# Exploring a minibinder's interface with a ribosomal RNA methyltransferase

The starting design is an 84-residue minibinder modelled against bacterial ribosomal RNA small subunit methyltransferase I, with its second strand lying alongside a strand of the target.

Target sequence: MTSGTLYVIGLPIGNLKDISHHAQEVLQKLNILACEDTRHAFQLLKDLNLPHNKKLISLYKDNEQRRVPILLKLLKEGNDIGLIVSRGMPLISDPGYVCIREIIQQNIPLHILPGPSACTAALAISGLPPDKFVFLGFPPRKPGKQKNFFEKYAKLEITLIFYESPRRIDKTLHNLEPLFGTWNIAICRELTKIHEEVIRGNYSETLNSLKEKKWLGEMTILISPKI

Starting binder: MLYEVRVENEVGGEMSLWVPVDSAEEVDSDPEFDRVFRLLASPSSRVRIRVEPLDGDPDDTPLAEEIARRLLRRLRRVRRELER

Computed backbone of the complex, before any changes:
């Protein structure tokens, strides 16, 4: 019996028009989706006018270890499964790594359907050097751990990219100012949407100019040394 | 054990979830069901829940029925919250 294929499917980060034709074709045919949020997956399929009577299996951080054996069993039985997250590329700050590792170890067919990522989209329009960078995900929450975490990467003197929430961005930027105050920063929000915003400048000057800003939605922050 | 949980409303909303459950209590703590119920119960006064073991083992029917009862209690709670 031939195993099914796991399809890793990139989805839009904010604009539904950004879904690839290939991803739509595959989503049209797949009967089973592993998804971070089954409600969002259902709504996405409806919004794209795709079949939305699919079998949905949740796969998120806290349940991934227990879901992987079930997904492997279904694949070995010959079922094709799509892996999606709520927005963007699976595995970029999202669950799925444990699943992909096991799929590879067991020689189950694995296919990629590329799509947008907030990280690379932000980099492309940041105005910061793009040739070498480190993506750092969401930083540690506690100020001391956060400083220690970033000190290691400051030594590389390349573009650093991380995500932050609206509740935490002001605290994080103030906490990191001793390390990066002379660096350049770009703050990207609402990428691909009507109110897309990119704020660029010197780190300390930008932080000072943003004292009154009200943040909404998650952000991609890029910092790079001045050259 | 894998169970199929189907949630349907009167206005064409239908979700099929494949859920591994070893004991019925596990569904009480899964936040996914509240999200699903809010989505499907918001536009409709009637929502139906059906739970079946995926492999059809008759020894699993009592657990499927208990899962369904627990999920129905959660649906009723969500519906009361929506009516506020």
């Amino acid at each position: 019996m031939t195993s099914g294929t796991l399809y890793v499917i990139g989805l839009p980060i904010g604009n539904l028009k950004d879904i690839s034709h290939h991803a739509q074709e595959v989503l049209q045919k797949l009967n089973i989706l592993a998804c971070e949020d089954t409600r969002h997956a259902f709504q996405l399929l409806k919004d794209l006018n795709l079949p939305h009577n699919k079998k949905l299996i949740s796969l998120y951080k806290d349940n991934e270890q227990r879901r992987v054996p079930i997904l492997l069993k279904l694949l070995k039985e010959g079922n094709d499964i799509g892996l999606i997250v709520s927005r963007g590329m699976p595995l970029i700050s999202d669950p799925g790594y444990v699943c992909i590792r096991e799929i590879i170890q067991q020689n189950i067919p694995l296919h990629i359907l590329p799509g947008p990522s907030a990280c690379t989209a932000a980099l492309a329009i940041s105005g910061l050097p793009p040739d070498k960078f480190v993506f750092l995900g969401f930083p540690p929450r506690k100020p001391g751990k956060q400083k220690n975490f970033f000190e290691k990467y400051a030594k590389l003197e390349i573009t650093l990219i991380f995500y932050e929430s609206p509740r935490r961005i002001d605290k994080t930027l103030h906490n990191l100012e001793p390390l990066f105050g002379t660096w350049n920063i770009a703050i990207c929000r609402e990428l691909t949407k009507i109110h897309e915003e990119v704020i660029r400048g010197n780190y300390s000057e930008t932080l000072n100019s943003l004292k009154e800003k009200k943040w909404l939605g998650e952000m991609t922050i890029l910092i790079s040394p001045k050259i | 054990m894998l169970y199929e949980v189907r949630v349907e409303n009167e206005v064409g909303g239908e979700m099929s979830l494949w859920v591994p459950v070893d004991s019925a209590e596990e569904v009480d703590s899964d936040p996914e069901f509240d999200r699903v119920f809010r989505l499907l119960a918001s536009p409709s006064s009637r929502v139906r829940i059906r739970v079946e073991p995926l492999d059809g083992d008759p020894d699993d029917t009592p657990l499927a029925e208990e899962i369904a009862r627990r999920l129905l209690r959660r649906l009723r709670r969500v519906r009361r919250e929506l009516e506020r």

Binder Ser16 and Trp18 pair with target Leu56 through backbone hydrogen bonds. Around this pairing, side chains from the binder's first two strands and second helix reach the target's strand and the helices on either side.

All structures and changes in binding described here are computed from predicted interfaces rather than measured. Each design makes one swap in the parent, meaning the best design so far, and is compared with it. A swap is carried forward only when it makes a new parent.

## Gly12→Ser

What happens when Gly12, in a binder loop, becomes serine?

Result: The calculation strongly disfavors the swap. Gly12 has no stable target contact in the parent, and the serine design cannot be placed reliably on the target. The contacts do not explain the loss.

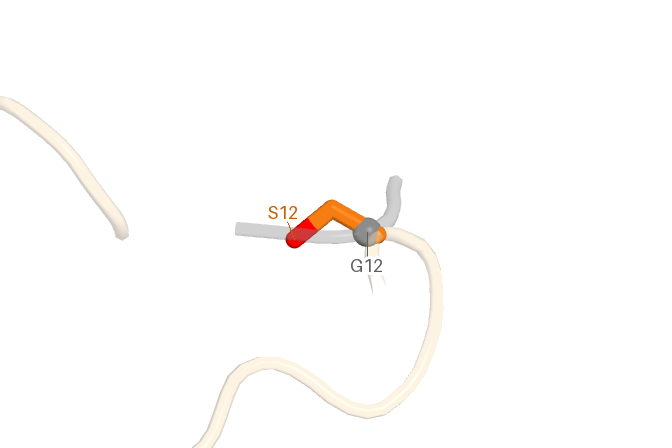
Gly12→Ser, with old in gray and new in orange; target residues, blue in other close-ups, are too distant to appear. These views use one predicted model apiece and draw its polar contacts as dashes; a bond that most other predictions lack is treated as absent in the text.

## Leu39→Phe

How does phenylalanine fare in place of Leu39, on the binder's second helix?

Result: It is expected to enhance affinity greatly, and this design becomes the parent. Like leucine, phenylalanine rests against target Arg39 and Phe42, but its broad ring may cover them better. Elsewhere, binder Gly12 gains a backbone hydrogen bond to target Lys46, while binder Arg35 comes close to the similarly charged target Arg39.

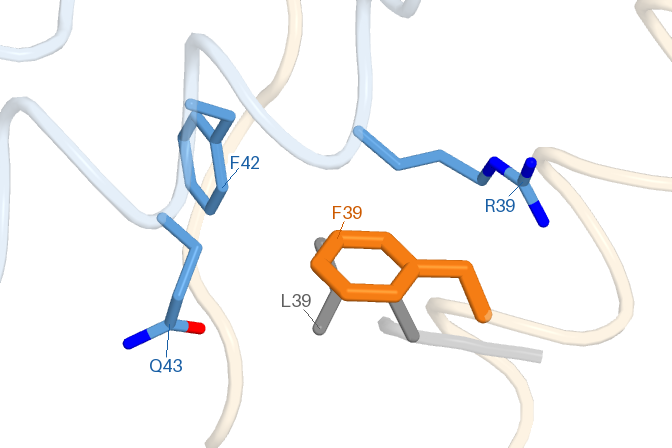
Leu39→Phe beside target Arg39, Phe42 and Gln43.

## Glu81→Arg

What follows from reversing a charge on the binder's third helix, with Glu81→Arg?

Result: The swap is predicted to be damaging. Neither side chain keeps in contact with the target, so the cause is unclear. Adding positive charge to an already arginine-rich helix is one possibility.

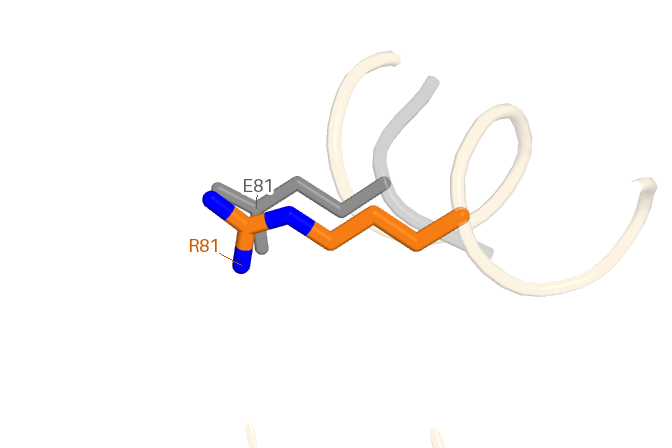
Glu81→Arg, with no target residue near enough to draw.

## Glu32→Tyr

What does tyrosine do in place of Glu32, on the binder's second helix?

Result: Affinity is expected to fall sharply. The parent's glutamate hydrogen-bonds to target Ser58, whereas the tyrosine design has no dependable binding geometry. A bulky, neutral ring probably cannot reproduce the carboxylate's fit at this polar spot.

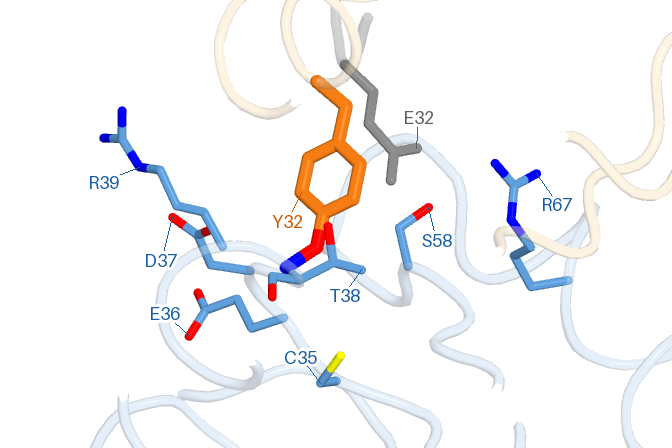
Glu32→Tyr among target residues including Thr38, Arg39, Ser58 and Arg67.

## Trp18→Asn

How does the binder respond when Trp18, on its second strand, becomes asparagine?

Result: This design is heavily disfavored by the calculation. Besides pairing with the target's backbone, Trp18 nestles against target Ile32, Lys55, Ile57 and Leu74. With asparagine, no convincing complex emerges, presumably because a small polar group cannot cover this largely hydrophobic patch.

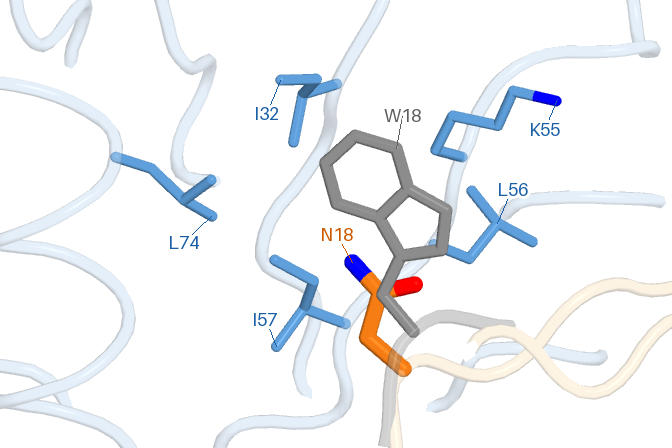
Trp18→Asn overlaid on the parent's pose, with target Ile32, Lys55, Leu56, Ile57 and Leu74.

## Pro20→Arg

Farther along that strand, what comes of exchanging Pro20 for arginine?

Result: Severe damage to binding is predicted. Pro20 lies against target Arg66, Arg67 and Ile70, with a backbone hydrogen bond to Arg66. The new design's placement is uncertain. A long, positive side chain may be repelled here, and losing proline's rigid shape could also matter.

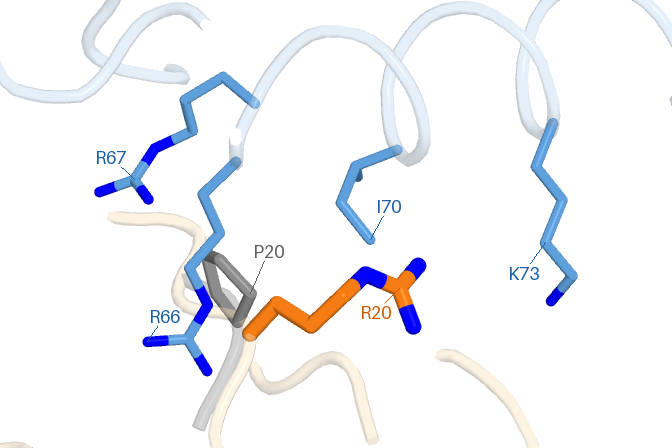
Pro20→Arg overlaid on the parent's pose, near target Arg66, Arg67, Ile70 and Lys73.

## Met15→Lys

What if Met15, on the binder's second strand, becomes lysine?

Result: The swap is expected to reduce affinity substantially. Methionine fits against target Thr38, Arg39 and Phe42, while the lysine design finds no reliable position. Lysine is similarly long and flexible, so the likely problem is its charge, set beside an arginine and an aromatic ring.

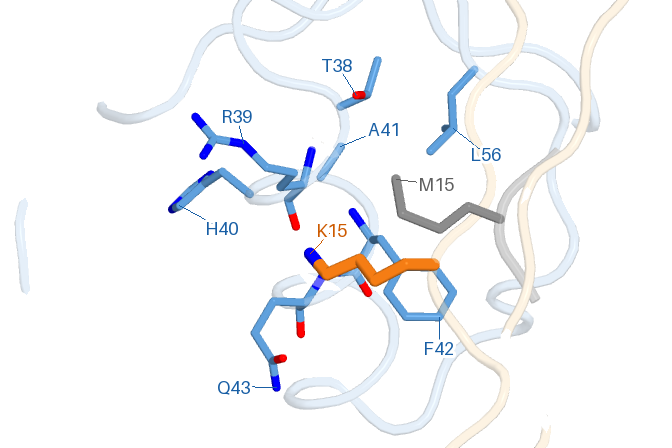
Met15→Lys overlaid on the parent's pose, with target residues including Thr38, Arg39 and Phe42.

## Glu14→Gly

What is the effect of removing the neighboring side chain, with Glu14→Gly?

Result: The calculation disfavors it. Both residues only graze target Phe42 and His52, but the backbone hydrogen bond from binder Gly12 to target Lys46 disappears. Glycine may loosen the strand and its adjoining loop.

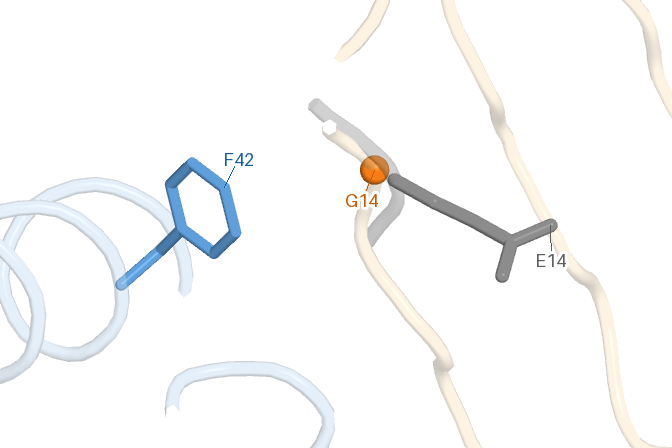
Glu14→Gly near target Phe42.

## Leu17→Tyr

How does Leu17→Tyr play out in the middle of the binder's second strand?

Result: It is predicted to be highly damaging. Leucine touches target Thr38 and Leu56, and with tyrosine the arrangement of the complex becomes doubtful. The larger ring may crowd the backbone pairing on either side.

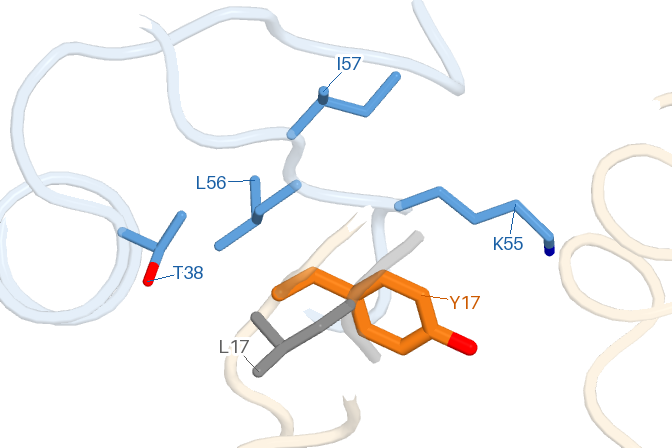
Leu17→Tyr with target Thr38, Lys55, Leu56 and Ile57.

## Pro20→Gln

What happens when binder Pro20 becomes the uncharged glutamine?

Result: A large drop in affinity is expected. Proline's fit against target Arg66, Arg67 and Ile70 gives way to an unreliable placement. Since glutamine and arginine both fare badly, repulsion alone is insufficient as an explanation, and the loss of proline's compact, constrained ring is the likelier shared cause.

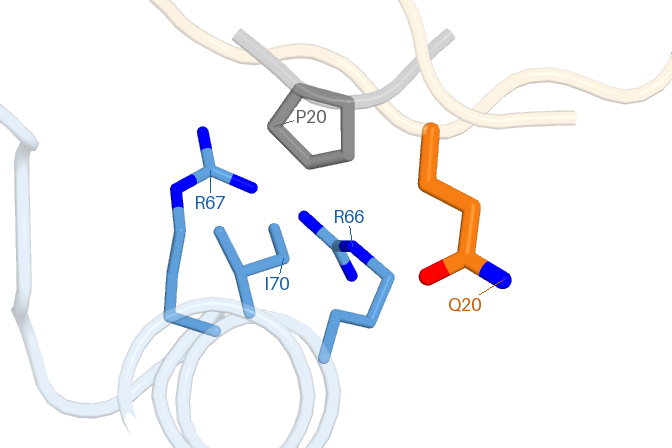
Pro20→Gln beside target Arg66, Arg67 and Ile70.

## Met15→Ile

How does hydrophobic isoleucine compare with the binder's Met15?

Result: This swap is expected to reduce affinity. Isoleucine still meets target Arg39 and Phe42 but misses Thr38. Binder Gly12 also loses its bond to target Lys46, and binder Ser16 its packing against target Lys55. The setback is milder than with lysine, suggesting that both nonpolar character and unbranched reach count.

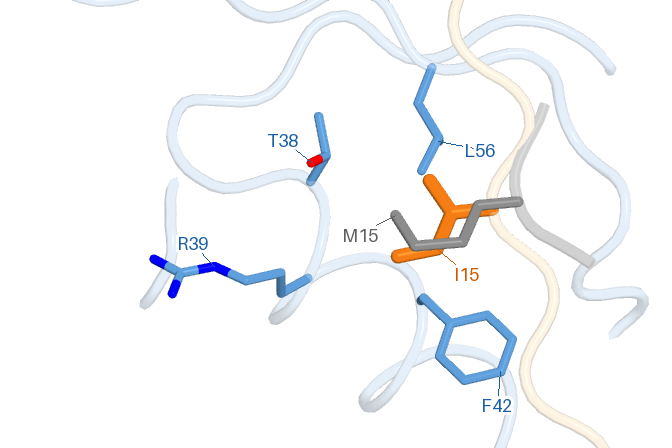
Met15→Ile with target Thr38, Arg39, Phe42 and Leu56.

## Leu2→Phe

On the binder's first strand, what does Leu2→Phe bring?

Result: The calculation weighs heavily against it. Leucine sits against target Ile70 and Leu74, but the phenylalanine design has no trustworthy docking position. Both side chains are hydrophobic, which points to size or shape as the likely difficulty.

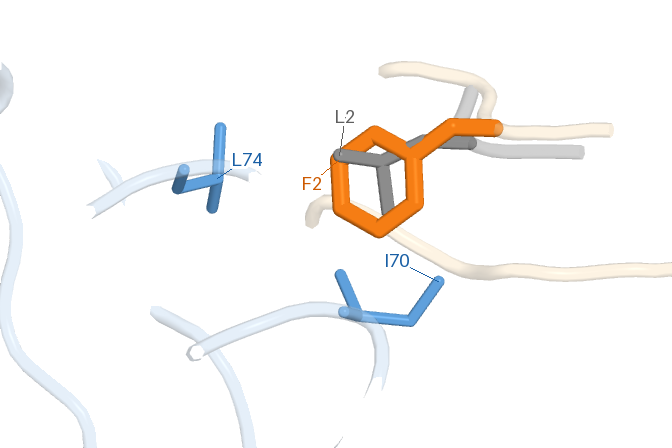
Leu2→Phe overlaid on the parent's pose, beside target Ile70 and Leu74.

## Val21→Ala

What if Val21, at the end of the binder's second strand, is trimmed to alanine?

Result: The swap is predicted to be very damaging. Valine only brushes target Arg66, yet alanine leaves the complex poorly defined. So faint a contact hardly explains this; valine may instead support the binder's own fold.

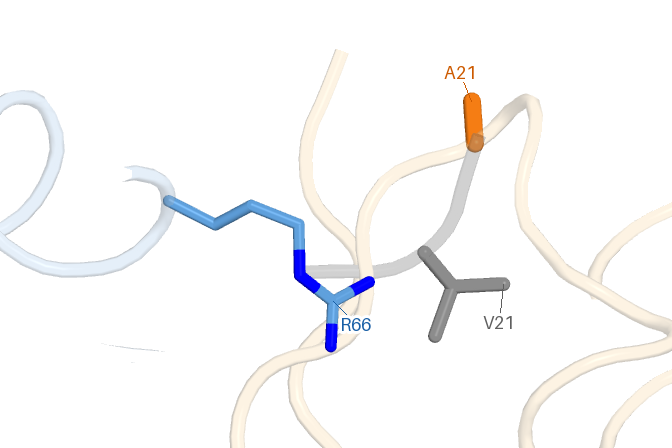
Val21→Ala near target Arg66.

## Glu4→Phe

How does phenylalanine do in place of Glu4, on the binder's first strand?

Result: This design is strongly disfavored by the calculation. Glutamate lies along target Lys55 and forms a salt bridge with it. Phenylalanine meets target Ile70 instead, and binder Gly12 loses its bond to target Lys46. The new hydrophobic contact apparently cannot repay those losses.

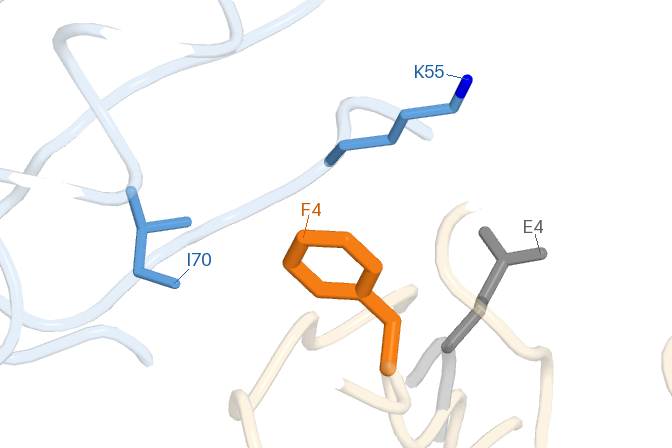
Glu4→Phe with target Lys55 and Ile70.

## Gly12→Lys

What happens when Gly12, in the binder loop, becomes lysine?

Result: The swap is predicted to be advantageous, and this design becomes the parent. Lysine keeps glycine's backbone hydrogen bond to target Lys46 and adds no lasting contact of its own, so its contacts leave the gain unexplained. Serine was tried before Phe39 was present, so the two loop swaps are not directly comparable.

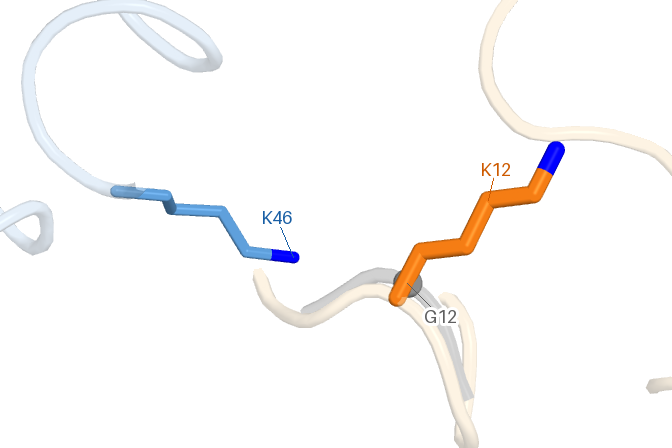
Gly12→Lys beside target Lys46.

## The resulting design

The best design overall combines Leu39→Phe and Gly12→Lys, and the calculation favors it over the start by a wide margin.

Final binder: MLYEVRVENEVKGEMSLWVPVDSAEEVDSDPEFDRVFRFLASPSSRVRIRVEPLDGDPDDTPLAEEIARRLLRRLRRVRRELER

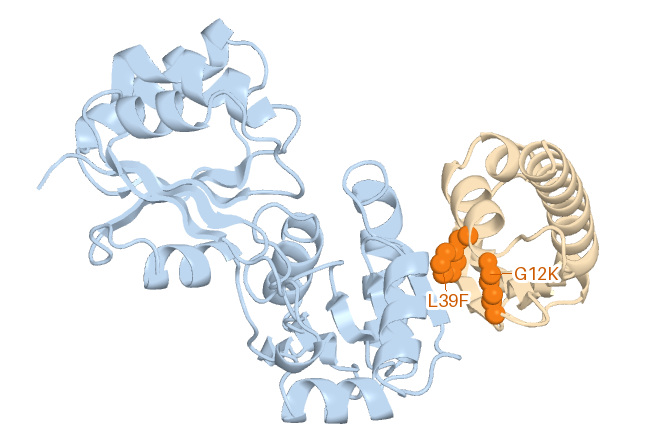
The final complex, with the target pale blue, the binder pale orange and the side chains from Leu39→Phe and Gly12→Lys as orange spheres.

## What this target wants from a binder

The predictions favor a binder strand that pairs with target Leu56 through positions 16 and 18, surrounded by well-fitted nonpolar side chains. On one side, binder Trp18 covers target Ile32, Lys55, Ile57 and Leu74, binder Leu2 meets target Ile70 and Leu74, and the compact Pro20 rests on target Arg67 and Ile70. On the other, the target's Thr38, Arg39 and Phe42 surface suits a flexible methionine at binder position 15, leucine at 17 and an aromatic ring at 39.

The favored polar contacts join binder Glu4 to target Lys55, binder Glu32 to target Thr38 and Ser58, and the backbone of binder Lys12 to target Lys46. In the final model, binder Asp22 and Glu26 also form salt bridges with target Arg66, though no swap tests their value.

The predictions argue against the aromatic replacements tried at binder positions 2, 4, 17 and 32, positive charge or branching at 15, a small polar residue at 18, and long polar side chains at 20. They also favor keeping Glu14, Val21 and Glu81, and disfavor serine at 12 in the starting design, so a position with little target contact is not necessarily free to change.